Designing a minibinder against a FeoA-like domain

The target is the ferrous iron transporter FeoA-like domain-containing protein from Planctomycetota.

Target sequence: MTSLREIAVGSTAEVELITGSDPTSERLLEMGITPGVHVRVIGVAPLGCPLELEVRGYRLSIRRSDAARVAVFPSVGPRSPRAGSAPLRRPLPR

Starting binder sequence: GRRLSLAAEASLVERDGLPFLRVRATFLDADGREREVVFELPPAALRYPGDVSVDREGYRFTLVDATPSRLWFEVERLQ

The two are predicted to dock like this:
């Protein structure tokens, strides 16, 4: 499963599920990172510590380790005017 | 830019079956003009001050505290 941690800055992903049943998973769910929601990775805060996300119209700061708890479906790549960006290859349909 | 403290009022609204805080805030922008913004936050943001913000009208509003009657934001001008 791809997690939000692996999503490139500028890209959007749809949340599939949150792993675990601990305070971290509870916080993620309560802050609106729920199955079916779209999350955009805006950037990494200075010094490379937390990820900055856009979700449901607001910005949310989470740790990179917490982003690994967010499983996502494959989504569009980095925002680009080039329409020919390579598609995701790992999940090939049969 | 310079951070400012801002107090605002909020009410609960429902979106897609989920509760949100609808915030209405009036502030003076960098040009001295009075501005009003409306945005929504998850109620859980009250338990995690500093982790949630909203960009509106070229400013970033970060929730930093709450009292029973008001929400408190730091407001930062975006480039």
């Amino acid at each position: 499963m791809t997690s939000l941690r692996e999503i490139a800055v500028g890209s959007t992903a749809e949340v599939e599920l949150i792993t675990g049943s601990d305070p971290t998973s509870e916080r993620l769910l309560e802050m609106g990172i729920t199955p079916g929601v779209h999350v955009r990775v805006i950037g990494v805060a200075p010094l490379g510590c937390p990820l900055e996300l856009e979700v449901r119209g607001y910005r949310l700061s989470i740790r990179r380790s917490d982003a690994a708890r967010v499983a996502v479906f494959p989504s569009v790549g980095p925002r680009s005017p080039r329409a020919g960006s390579a598609p995701l290859r790992r999940p090939l349909p049969r | 830019g310079r951070r400012l403290s801002l107090a605002a009022e909020a009410s609960l609204v429902e979106r897609d079956g989920l509760p949100f805080l609808r915030v209405r805030a009036t502030f003076l922008d960098a040009d001295g003009r009075e501005r009003e913004v409306v945005f929504e936050l998850p109620p859980a943001a009250l338990r995690y001050p500093g982790d949630v913000s909203v960009d509106r009208e070229g400013y970033r509003f970060t929730l930093v505290d709450a009292t029973p009657s008001r929400l408190w934001f730091e407001v930062e001008r975006l480039q």

All structures and binding outcomes here are computed predictions, not measurements.

1. By the model's reckoning, the variant carrying F20M, E40F, L41A and V52R is a far weaker binder than its parent, the starting design. No reliable complex emerges. In the parent, binder Phe20 rests against target Arg56, while binder Val52 packs on target Tyr58, which the binder's Glu40 and Leu41 only graze. Arginine at 52 may put charge where a nonpolar group fits better, but any of the mutations could contribute.

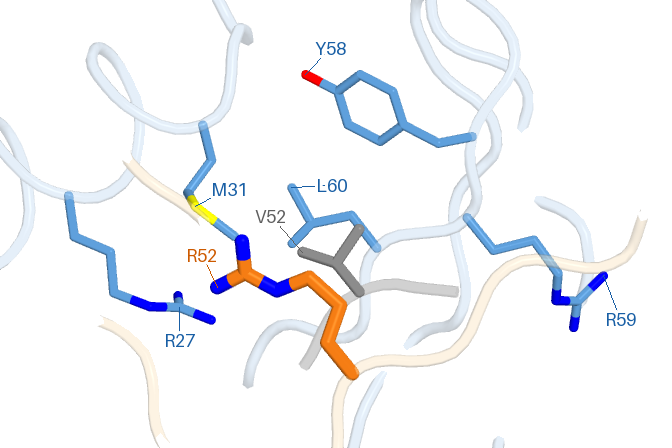
V52R laid onto the parent's pose near target Tyr58 and Leu60, with the old side chain gray, the new one orange and target residues blue. Only one of the repeated predictions is pictured each time, with dashes for its possible hydrogen bonds; the discussion ignores those that don't recur across predictions.

2. With F20M alone, predicted binding appears enhanced. This position on the binder's third strand trades phenylalanine's contact with target Arg56 for methionine's contact with target Tyr58. A flexible, sulfur-containing chain sits well against an aromatic ring, which may account for the gain. This variant becomes the parent.

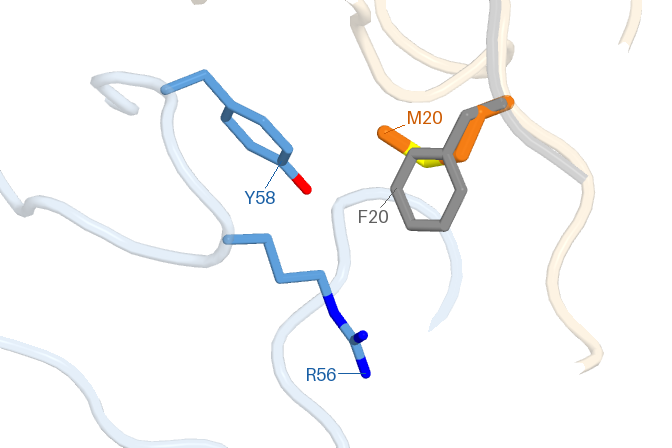
F20M with target Arg56 and Tyr58.

3. Together, M20R, L41E, A44L and D51L appear to impair modelled binding severely, leaving no dependable pose. Binder positions 20 and 41 acquire charges beside target Tyr58, and leucine adds bulk where Ala44, in the binder's first helix, fits against target Glu30 and Met31. The binder also gives up Asp51's salt bridge to target Arg27. These effects cannot be separated.

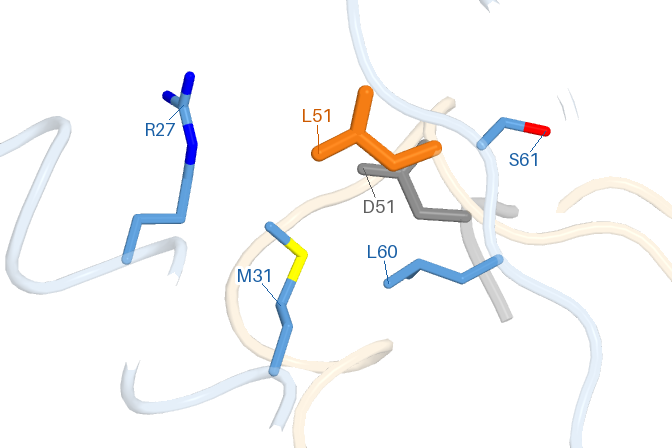
D51L near target Arg27 and Ser61.

4. Think of M20W as a roughly neutral mutation for predicted binding, so Met20 stays. Tryptophan leaves target Tyr58 for Arg56. Meanwhile binder Leu41 settles against Tyr58, perhaps compensating, and binder Ala44 loses target Met31. Phenylalanine also leaned on Arg56, so the choice of partner cannot alone explain how these side chains rank.

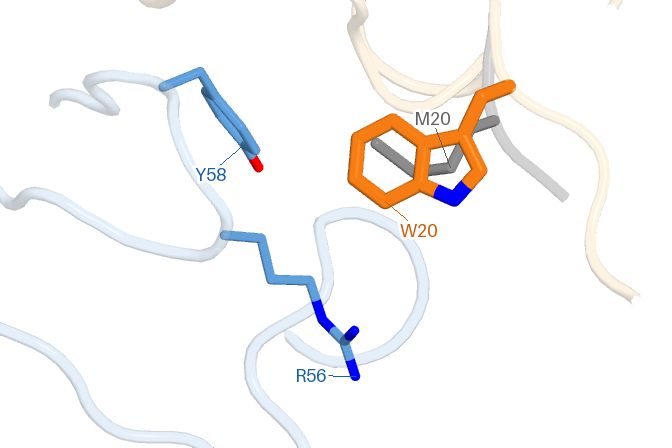
M20W with target Arg56 and Tyr58.

5. The variant with D51L and S69D is expected to bind about as well as the parent, which is retained. Leucine at binder loop position 51 forfeits the salt bridge to target Arg27 but keeps the backbone hydrogen bond to target Ser61. Binder position 69, also in a loop, has no lasting target contact either way. The salt bridge seems to contribute little.

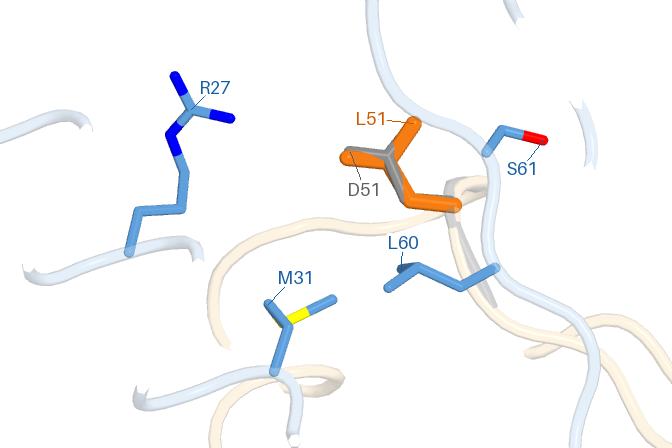
D51L beside target Arg27, Met31 and Ser61.

6. The model rates the variant with S53A and D55Y a weaker binder than the parent. Both positions lie on the binder's fifth strand, which pairs with a target strand. Ala53 preserves the backbone hydrogen bond to target Arg59. Tyr55 replaces aspartate's salt bridge to Arg59 with packing against it and a hydrogen bond to target Glu52. Binder Val54 loses target Tyr58, and binder Arg60 leaves Arg59, giving up packing along with a repulsion. The tyrosine may unsettle this edge, though it is not tested alone.

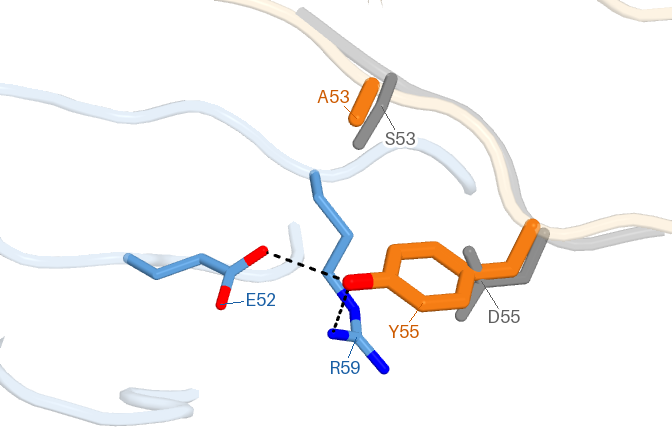
S53A and D55Y with target Glu52 and Arg59.

7. In the presence of S11L, L18E, Y48R and D51L, computed binding appears greatly diminished. Binder Tyr48, a loop residue, had packed on target Arg27 and Met31. Arginine keeps the Met31 contact but brings positive charge next to Arg27, just as Leu51 removes a nearby acid, so repulsion is a plausible cause. On the binder's third strand, Glu18 swaps leucine's packing on target Arg56 for a salt bridge. Binder Leu51 adds packing to its backbone bond with target Ser61, and binder position 11 stays clear of the target.

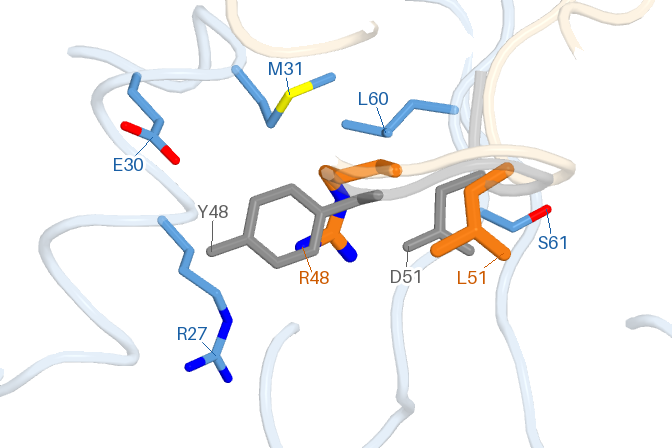
D51L and Y48R near target Arg27, Met31 and Ser61.

8. The combination of L41K, Y48M, D55T and R56Q appears to weaken predicted binding sharply, and no convincing complex forms. The binder loses the Tyr48 ring from target Arg27 and Met31, and the Asp55 charge from target Arg59, while gaining a lysine near target Tyr58. The binder's own Arg56 only brushed target Gly57. Several modest losses may add up.

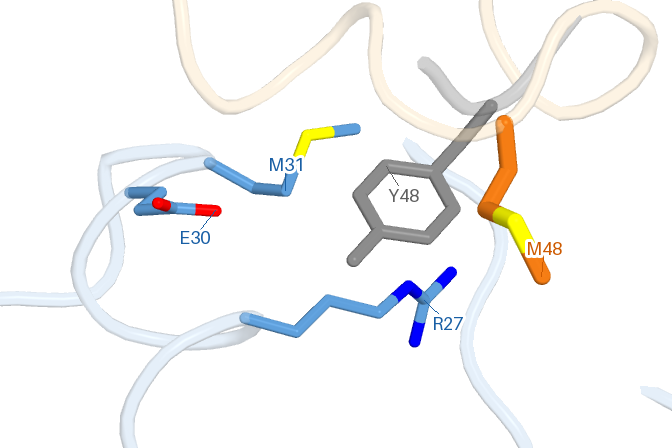
Y48M laid onto the parent's pose near target Arg27, Glu30 and Met31.

9. Think of D51L by itself as essentially neutral for modelled binding; the parent is unchanged. Again the salt bridge to target Arg27 goes and the hydrogen bond to target Ser61 survives, since a main-chain bond does not require aspartate. D51L alone is therefore unlikely to explain variants 3 and 7.

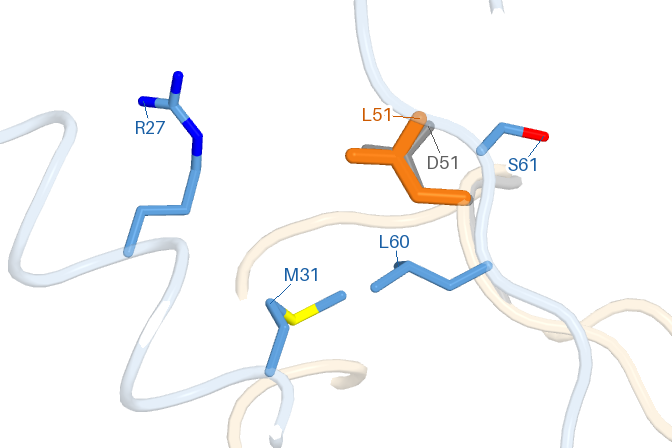
D51L with target Arg27, Leu60 and Ser61.

10. The variant bearing A44Y, Y48D, S53I and R60G is predicted to bind far less avidly than the parent, and it finds no trustworthy pose. Tyrosine may crowd target Glu30 and Met31 where alanine fitted, and aspartate cannot supply the packing surface of binder Tyr48. Position 53 changes at the strand pairing, while glycine removes binder Arg60's contact with target Arg59 and may loosen the binder's sixth strand. No single cause can be assigned.

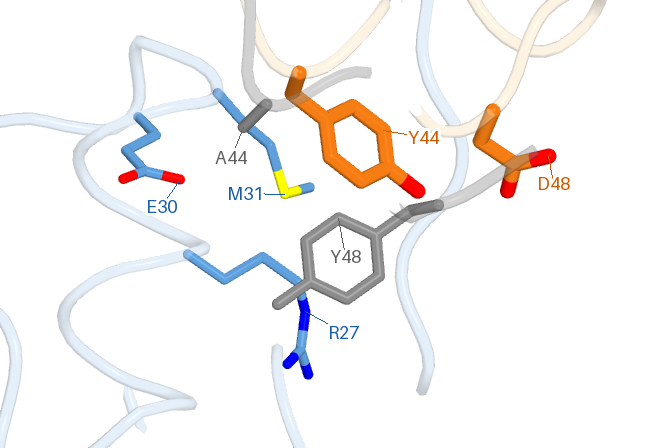
A44Y and Y48D near target Arg27, Glu30 and Met31.

11. By the model's reckoning, the variant with L18E, Y48R, D51N and S69T is a much weaker binder than the parent. With no reliable pose, its contacts are unknown. It shares binder Glu18 and Arg48 with variant 7 and likewise lacks the acid at 51, strengthening the suspicion that these charge changes suit the target poorly.

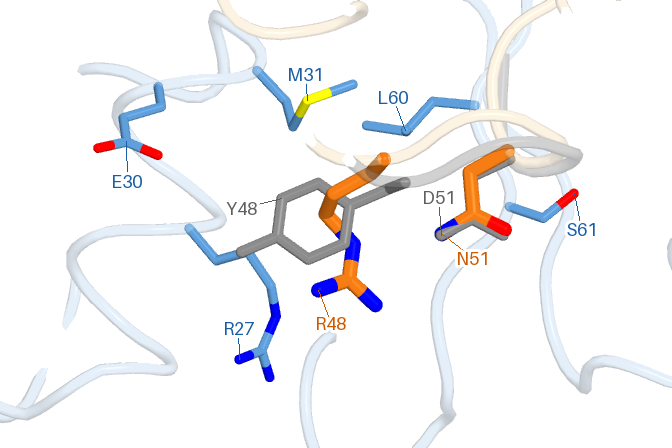
D51N and Y48R near target Arg27 and Ser61.

12. With E14V, D31E, D51L and T62R, predicted binding appears enhanced, and all four are carried into the new parent. Binder Leu51 once more keeps only the backbone bond to target Ser61. Binder positions 14 and 62, on strands, and 31, in a loop, make no steady target contact before or after. Since D51L alone is neutral, the others probably matter, perhaps through the binder's fold or overall charge. The contacts do not explain the gain.

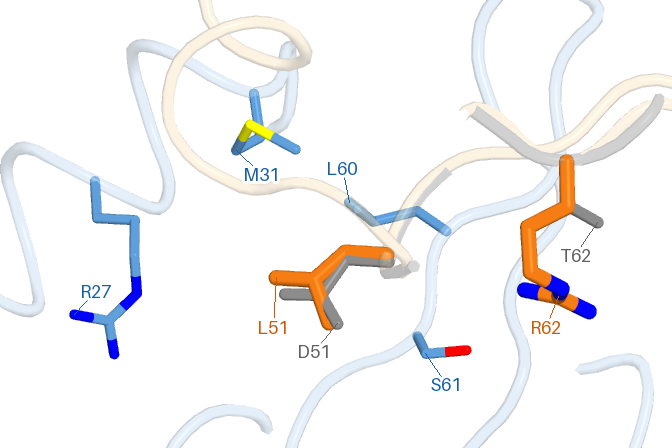
D51L and T62R, with target Arg27, Met31, Leu60 and Ser61.

13. V13I with V52W appears to improve computed binding, and this variant becomes the parent. On the binder's pairing strand, valine at 52 reached only target Tyr58, whereas tryptophan covers both Tyr58 and Leu60. Binder Ala45 also comes to rest on target Met31. Binder position 13 remains out of contact, so the broader nonpolar surface at 52 is the likelier source of the gain.

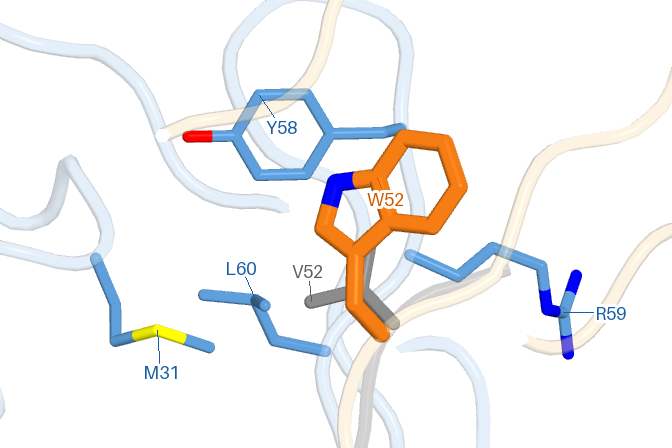
V52W with target Met31, Tyr58 and Leu60.

14. Think of R47K, Y48W, L51N and W52L together as a large downgrade to predicted binding. Locally, little seems amiss. Binder Lys47 keeps the helix's salt bridge to target Glu30, and binder Trp48 spreads from target Arg27 onto Glu30 and Met31. Binder Asn51 adds target Met31 to its Ser61 bond, and binder Leu52 still reaches target Tyr58 and Leu60. Elsewhere, binder Leu41 gains Tyr58, but the binder's Leu18, Met20 and Ala45 lose target Arg56, Tyr58 and Met31, respectively. The new contacts may come at the expense of the overall fit.

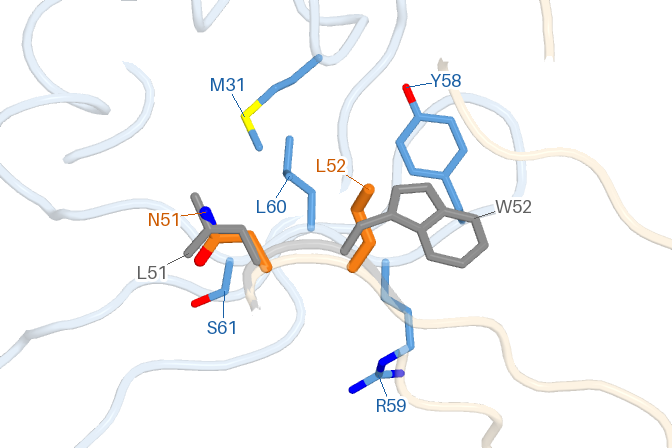
L51N and W52L with target Met31, Tyr58, Leu60 and Ser61.

15. The variant with Y48E and W52V is expected to bind less avidly than the parent. Binder Glu48 still packs on target Arg27 and adds a salt bridge to it. Binder Val52 keeps target Tyr58 but falls short of Leu60, and binder Ala45 parts from target Met31. The new charge pair apparently does not make up for the lost packing.

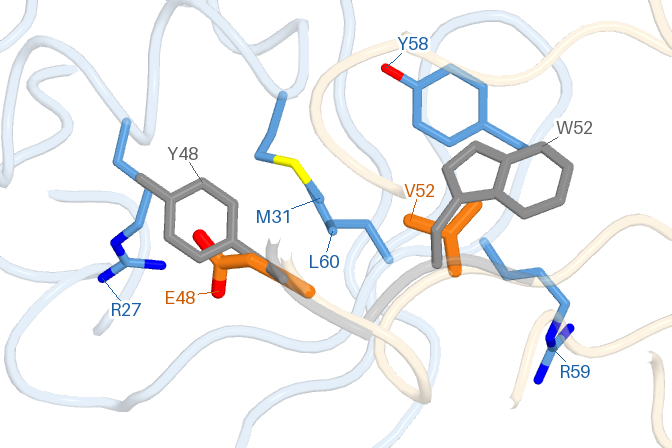
W52V and Y48E with target Arg27, Tyr58 and Leu60.

16. The model judges the variant with only W52V a weaker binder than the parent. The same contacts with target Leu60 and Met31 disappear, although binder Tyr48 regains Met31. This isolates the benefit of Trp52, supporting its role in variant 13. It also means that variant 15's decline need not be blamed on Glu48.

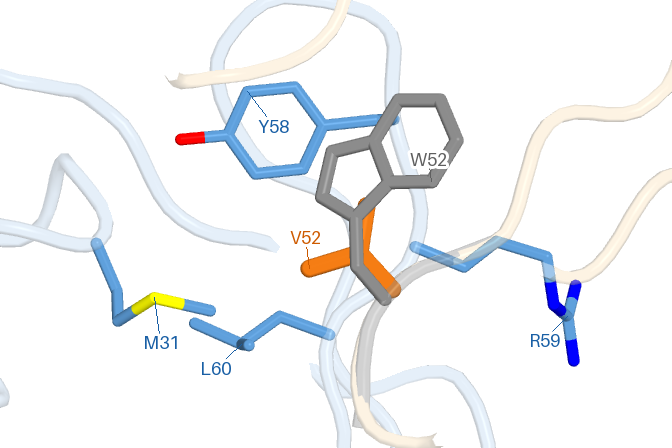
W52V beside target Met31, Tyr58 and Leu60.

17. In the presence of L18I and A44K, modelled binding appears diminished. Binder Leu18 had packed on the target's loop residues Gly32 and Arg56, but isoleucine hardly reaches Arg56. Binder Lys44 gains a salt bridge to target Glu30 and loses Met31. Although binder Tyr48 picks up Met31 and a hydrogen bond to Glu30, the binder's Pro42 and Ala45 lose Met31, and its Met20 loses target Tyr58. Lost nonpolar packing probably outweighs the polar gains, and either mutation could be responsible.

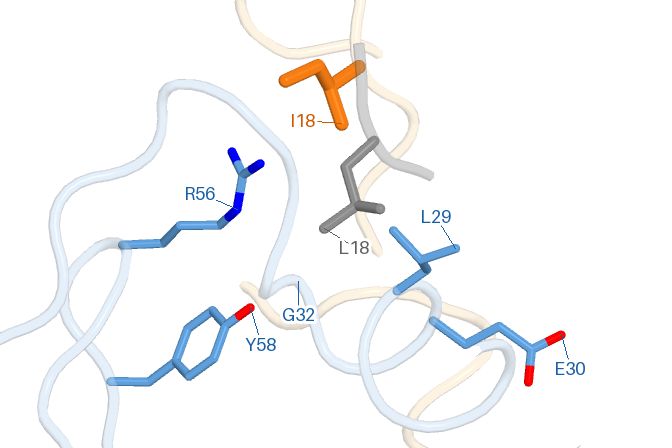
L18I near target Gly32, Arg56 and Tyr58.

The best design is variant 13, which carries V13I, E14V, F20M, D31E, D51L, V52W and T62R. It is predicted to bind far better than the starting design, with a confidently modelled interface.

Final binder sequence: GRRLSLAAEASLIVRDGLPMLRVRATFLDAEGREREVVFELPPAALRYPGLWSVDREGYRFRLVDATPSRLWFEVERLQ

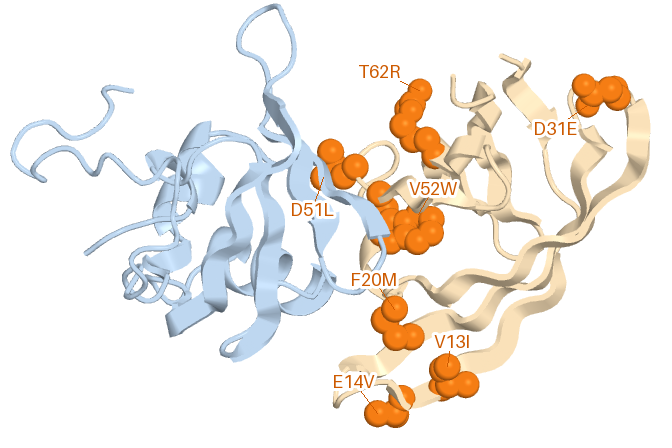
The final complex, with the target pale blue, the binder pale orange and side chains that differ from the start as orange spheres.

The predictions favor a binder that pairs its backbone with target Arg59 and Ser61, through positions 53 and 51, and covers target Tyr58, Leu60 and Met31 with nonpolar side chains. The clearest preference is for tryptophan over valine at binder position 52, spanning Tyr58 and Leu60. The binder's Met20, Pro42 and Val54 complete the packing on Tyr58, with tryptophan an equal alternative at 20. Position 51 accepts aspartate or leucine.

Against the target's helix, the favored binder keeps small alanines at 44 and 45 on Met31, Arg47 paired with Glu30, and Tyr48 on Arg27. Binder Leu18 covers target Gly32 and Arg56. The evidence on what to avoid comes mostly from combined mutations, but it argues against bulk at binder position 44, positive charge at 48, and new charges around target Tyr58. No variant that adds a salt bridge comes out ahead, so the predictions favor preserving close packing over trading it for charge pairs.